Substitutions in a minibinder against deoxyhypusine synthase-like protein

The target was the deoxyhypusine synthase-like protein of Chlorobaculum parvum.

Target sequence: MEERSMQKAGFLKEPIKHIGITKHNVVPMVEEMADMAFQARNLARAASIVDLMQKDKECAVILTLAGSLISAGLKQVIIDMLEHNMVDAIVSTGANIVDQDFFEALGFKHWKGSQFADDSELRELAIDRIYDTYIDEDELRVCDDTMAIIANSMQPGAYSSREFIVEMGKYIEEKGLDKNSIVYKAYEKGVPIFCPAFSDCSAGFGLVHHQWNNPDNHVSIDSVKDFRELTKIKIENDKTGIFMIGGGVPKNFTQDIVVAAEVLGYEDVSMHTYAVQITVADERDGALSGSTLKEASSWGKVDTVYEQMVFAEATVAMPLIAGYAYHKRNWEGRPERNFNAMLDAKPVNA

Starting binder: SERYRQAKEAVRLAMKADQKAILSIYFGVRDEEEKERLIAEAEENLRLELMDIAKDELGDEDLYYYLRDNPELTNTQVRRAILRRR

Nothing was measured at the bench; all structures and effects on binding were model predictions.

1. For binding to the target, Ile22Trp was predicted to be detrimental. Ile22, in binder helix 1, had only grazed target Leu52 and Tyr306, and with tryptophan the binder could not be placed reliably. The light contact may have left too little room for an indole ring. The starting design remained the incumbent.

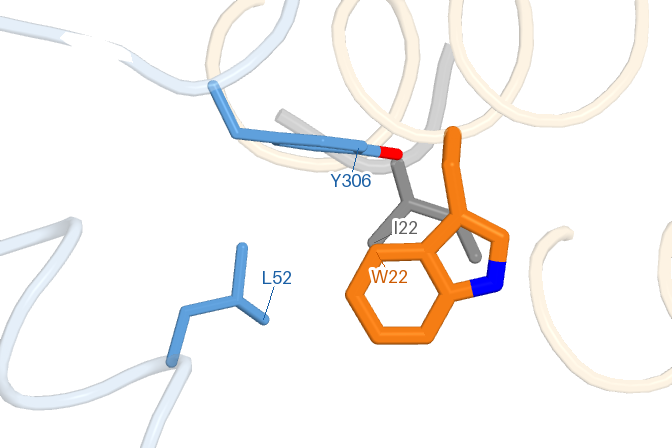
Ile22Trp beside target Leu52 and Tyr306, with the old side chain gray, the new one orange and target residues blue. Only one of the repeated predictions is pictured each time, with dashes for its possible hydrogen bonds; the discussion ignores those that don't recur across predictions.

2. Lys8Asn, Lys16Ile, Gln19Thr and Glu36Trp together were flagged for a predicted affinity loss. In helix 1, Lys8 had brushed target Glu267, Lys16 had rested on target Val305, and Gln19 had met target Tyr306 through packing and a backbone hydrogen bond. In helix 2, Glu36 had formed a salt bridge with target Lys55. The design had no dependable binding geometry and was dropped, with no single substitution identifiable as the cause.

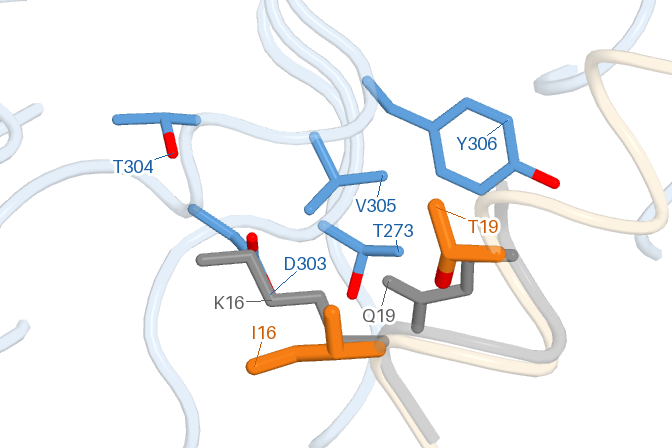
Gln19Thr and Lys16Ile with target Thr273, Asp303, Thr304, Val305 and Tyr306.

3. Leu23Val seemed to hurt modelled binding. Leu23 in helix 1 had lain against target Tyr306, whereas the valine design's placement was uncertain. Valine's shorter reach or lower helix propensity could have been responsible. Leucine stayed.

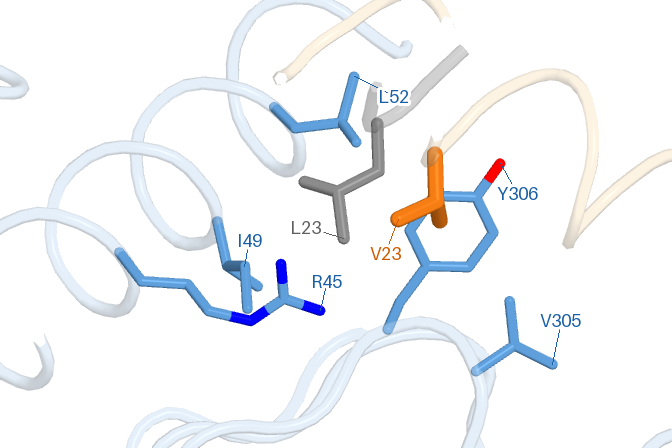
Leu23Val with target Arg45, Ile49, Leu52, Val305 and Tyr306.

4. After Phe27Met, predicted binding was far better than the incumbent's. At this helix 1 position, methionine kept phenylalanine's contacts with target Ala34 and Arg45 and added target Ala44. A flexible chain probably fitted this surface better than a rigid ring. Binder Lys16 also reached target Asp303, and binder Gln19 moved its hydrogen bonding from target Tyr306 to the Val305 backbone. Binder Leu23 left target Tyr306, and binder Arg79 lost its bond to the target Asp268 backbone. This design became the incumbent.

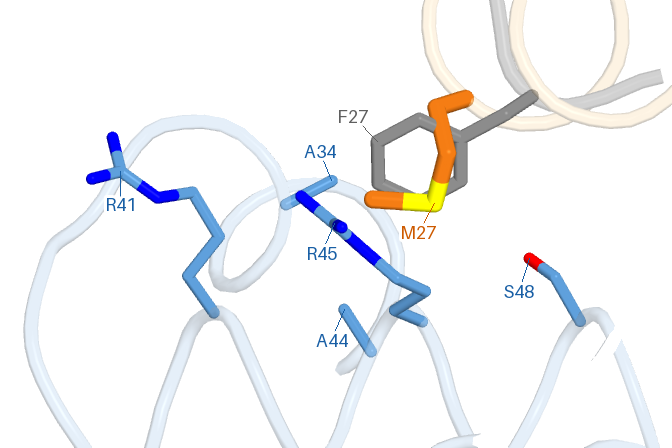
Phe27Met with target Ala34, Arg41, Ala44, Arg45 and Ser48.

5. Lys20Glu was computed to be neutral for binding. Either side chain leaned from helix 1 onto target Val305, suggesting that the contact depended on the aliphatic stem more than the charge. Lysine was retained.

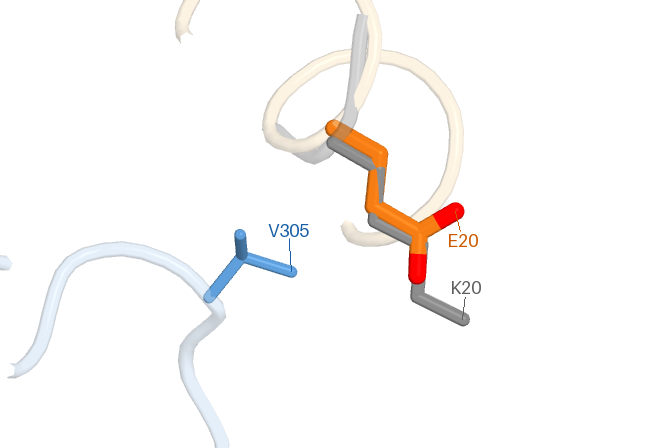
Lys20Glu beside target Val305.

6. Leu67Phe was flagged as making little difference to predicted affinity. Neither residue at this helix 3 position touched the target consistently. A salt bridge gained between binder Arg84 and target Asp268 brought no evident benefit, and the incumbent stood.

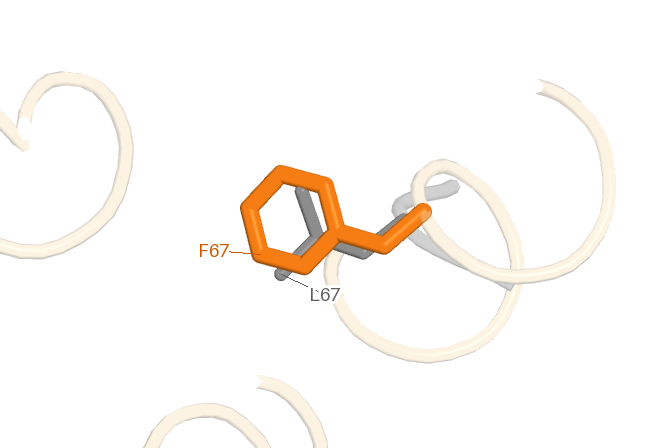
Leu67Phe, with no target residue near enough to draw.

7. Gln6Arg, Ile39Met, Lys55Arg and Leu67Phe together seemed to help modelled binding. In helix 2, Met39 lay against target Lys55, where isoleucine had made no lasting contact. Binder positions 6 (helix 1), 55 (helix 2) and 67 stayed off the interface, while binder Met27 exchanged target Ala34 for Ser48. Methionine's reach toward the lysine's aliphatic stem offered a plausible explanation, but that substitution was never tested alone. All four entered the incumbent.

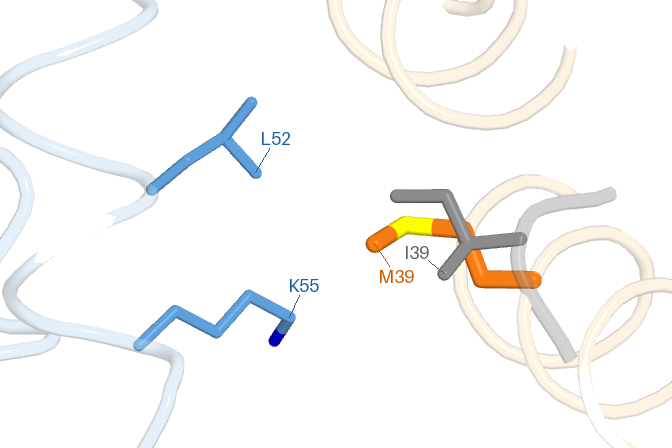
Ile39Met with target Leu52 and Lys55.

8. With Gln19Ile, expected binding was worse than the incumbent's. The helix 1 glutamine had hydrogen-bonded to target Thr304 and the Val305 backbone while nestling against Val305 and Tyr306. Isoleucine, whose side chain cannot make such bonds, touched only target Thr273. Among other shifts, binder Ile22 lost target Tyr306 and binder Arg80 lost its salt bridge to target Asp238. The target loop appeared to prefer a long polar partner, and glutamine stayed.

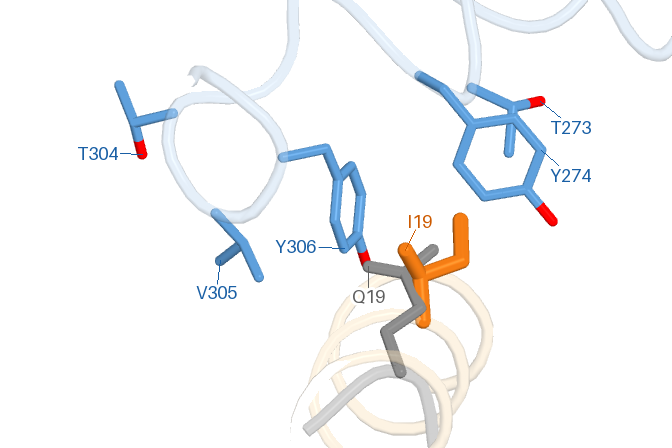
Gln19Ile with target Thr273, Tyr274, Thr304, Val305 and Tyr306.

9. For binding to the target, Val78Met was predicted to be beneficial. Neither side chain at this helix 4 position engaged the target steadily, so the contacts did not explain the gain. Met78 was carried forward.

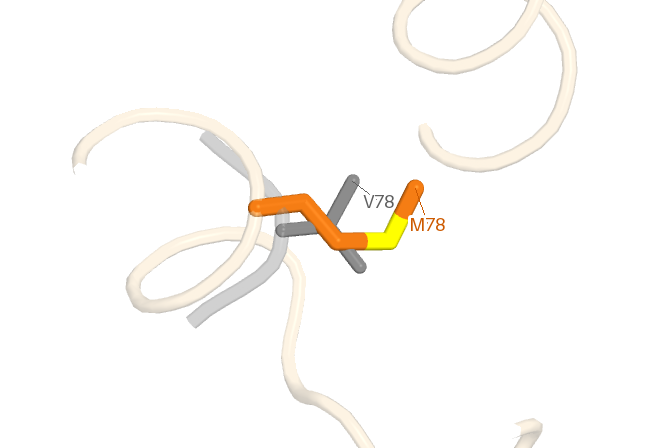
Val78Met, with no target residue within drawing range.

10. Arg12Lys, Tyr26Ser, Glu32Trp and Thr74Tyr together were flagged for a large predicted affinity loss. In helix 1, Arg12 had paired with target Asp303, and Tyr26 had covered target Ser48, Asp51 and Leu52 while hydrogen-bonding to Asp51 and Tyr324. Glu32 in helix 2 had paired with target Lys328, and Thr74 in a binder loop had hydrogen-bonded to target Glu58. No trustworthy complex emerged, and the loss could not be apportioned among the substitutions. None was kept.

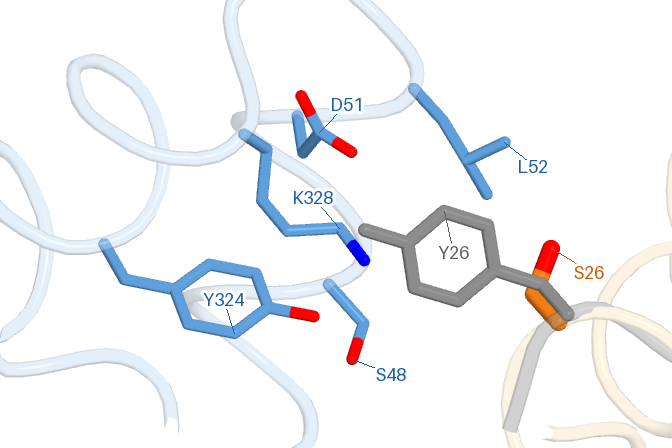
Tyr26Ser laid onto the earlier design's pose, with target Ser48, Asp51, Leu52, Tyr324 and Lys328.

11. Met15Glu seemed to hurt computed binding. Neither residue contacted the target steadily from this helix 1 site, so the effect was presumably indirect. Binder Tyr26 switched a hydrogen bond from target Tyr324 to Asn330, binder Met27 left target Ser48, and binder Arg80 lost its salt bridge to target Asp268. Methionine stayed.

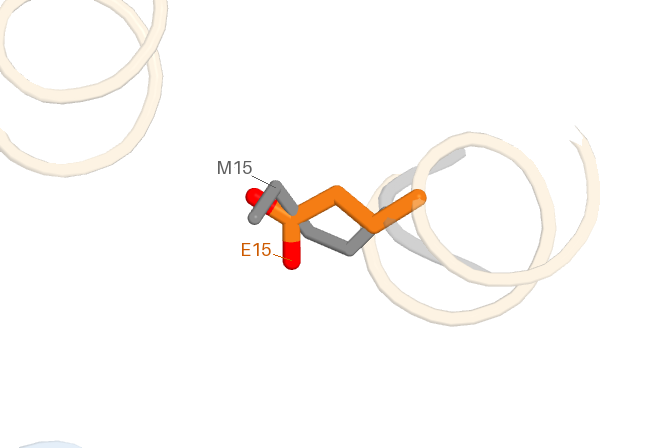
Met15Glu, with no target residue close enough to show.

12. Predicted binding after Arg79Lys fell below the incumbent's. From helix 4, lysine reproduced arginine's salt bridge to target Asp238 and hydrogen bond to target Ser270, so the contacts alone did not explain the drop. Arginine's broader guanidinium group may have spanned these partners with better geometry. Arginine was kept.

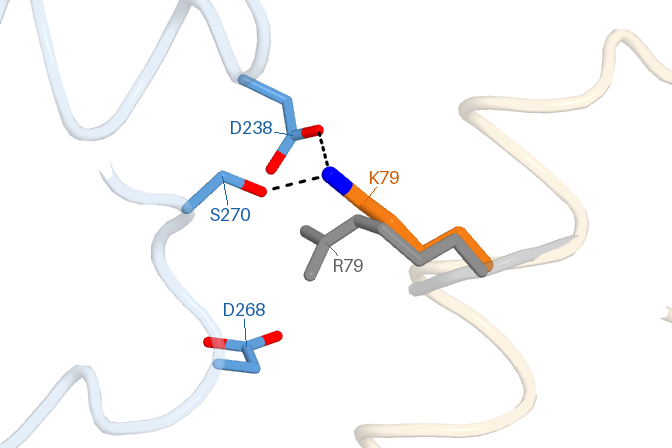
Arg79Lys with target Asp238, Asp268 and Ser270.

13. Arg30Lys was modelled as neutral for binding. This conservative change lay in a binder loop, with no persistent target contact before or after. The incumbent was unchanged.

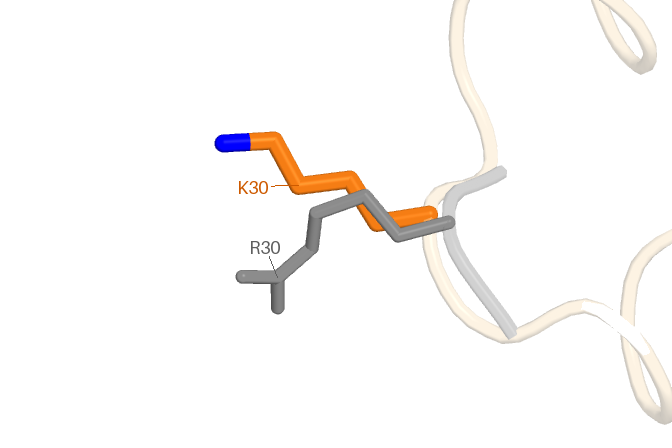
Arg30Lys, with no target residue near enough to draw.

14. Arg79Gln was flagged for an expected affinity loss. Glutamine gave up arginine's links to target Asp238 and Ser270 and found no steady replacement. Farther away, contacts shifted in binder helix 1, and binder Glu32 approached the like-charged target Glu31. Together with the lysine result, this suggested that both the charge and the shape of arginine mattered. The design was dropped.

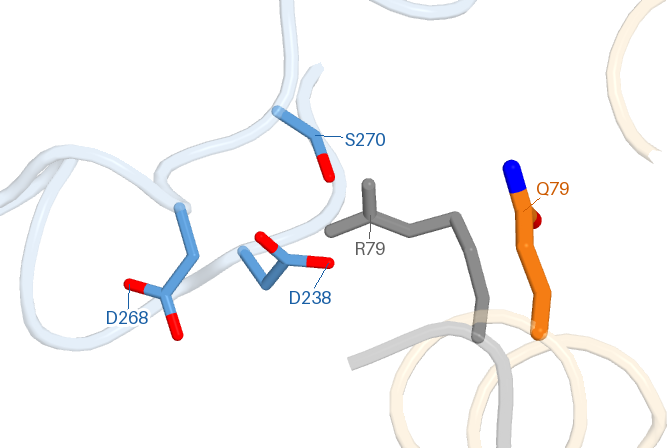
Arg79Gln with target Asp238, Asp268 and Ser270.

15. Gln19Ile, repeated on the incumbent carrying Met78, seemed to hurt predicted binding severely. Isoleucine again traded the hydrogen bonds and packing along target Thr304 to Tyr306 for contact with target Thr273. Binder Ile22 and Arg80 suffered the same losses as before, and binder Tyr26 also lost its bond to target Tyr324. New contacts, including binder Tyr26 with target Lys55 and Asn330, evidently did not compensate. Glutamine stayed.

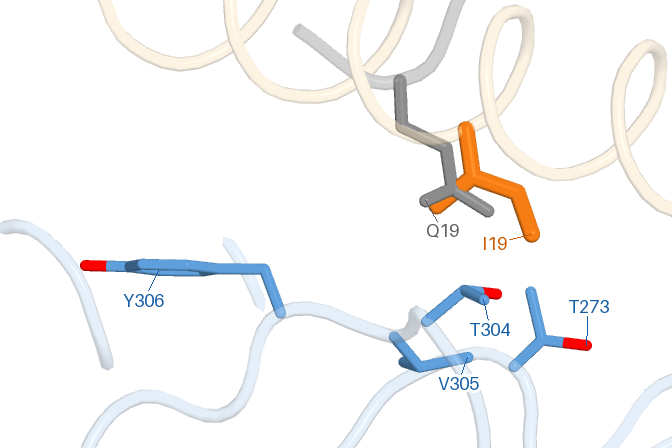
Gln19Ile with target Thr273, Thr304, Val305 and Tyr306.

16. After Tyr26Glu, computed binding was far worse than the incumbent's. Glutamate still touched target Leu52 and gained a salt bridge to target Lys55, but it forfeited tyrosine's hydrogen bonds and placed a negative charge beside target Asp51. Binder Met39 also lost contact with target Lys55. Repulsion and the missing phenol ring probably outweighed the new ion pair, and tyrosine was retained.

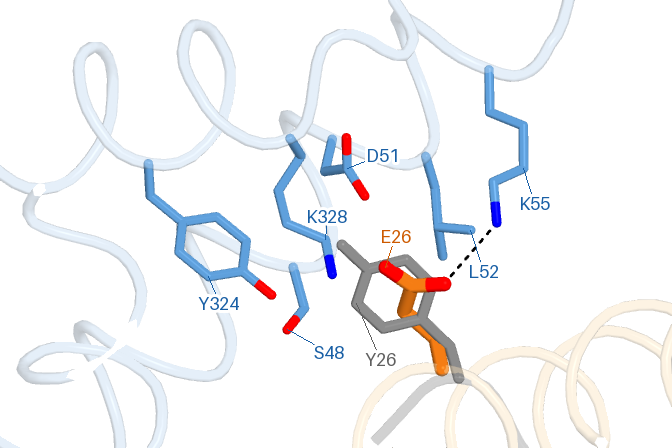
Tyr26Glu with target Ser48, Asp51, Leu52, Lys55, Tyr324 and Lys328.

Design 9 was the best overall, with a confidently modelled interface and far better predicted binding than the start. It carried Gln6Arg, Phe27Met, Ile39Met, Lys55Arg, Leu67Phe and Val78Met.

Final binder: SERYRRAKEAVRLAMKADQKAILSIYMGVRDEEEKERLMAEAEENLRLELMDIARDELGDEDLYYYFRDNPELTNTQMRRAILRRR

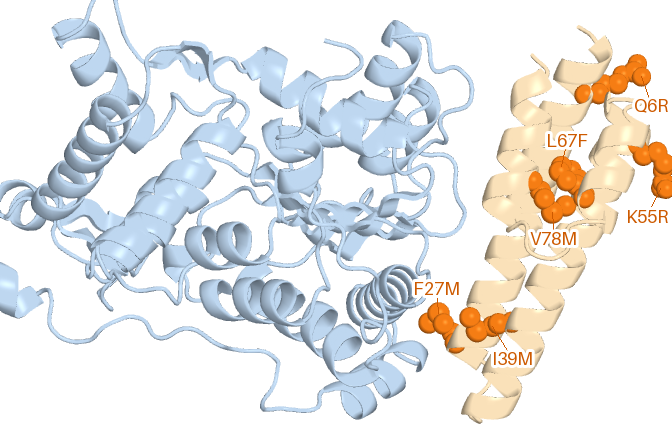
The final complex, with the target pale blue, the binder pale orange and side chains that differ from the start as orange spheres.

In binder helix 1, the predictions favored a flexible methionine at 27 against target Arg45 and Ser48, tyrosine at 26 for packing and hydrogen bonding around target Asp51, and glutamine at 19 to bond with the target's Thr304 loop. In helix 4, they favored arginine at 79 facing target Asp238 and Ser270, and methionine at 78 for reasons that remained unclear. Supporting contacts, never tested singly, joined binder Arg12, Arg80, Arg84 and Arg86 to acidic target loops, binder Glu32, Glu36 and Met39 to target lysines, and binder Thr74 and Thr76 to target Glu58. The predictions argued against bulky tryptophan at binder position 22, shorter valine at 23, nonpolar isoleucine at 19, glutamate at 15 or 26, and lysine or glutamine at 79.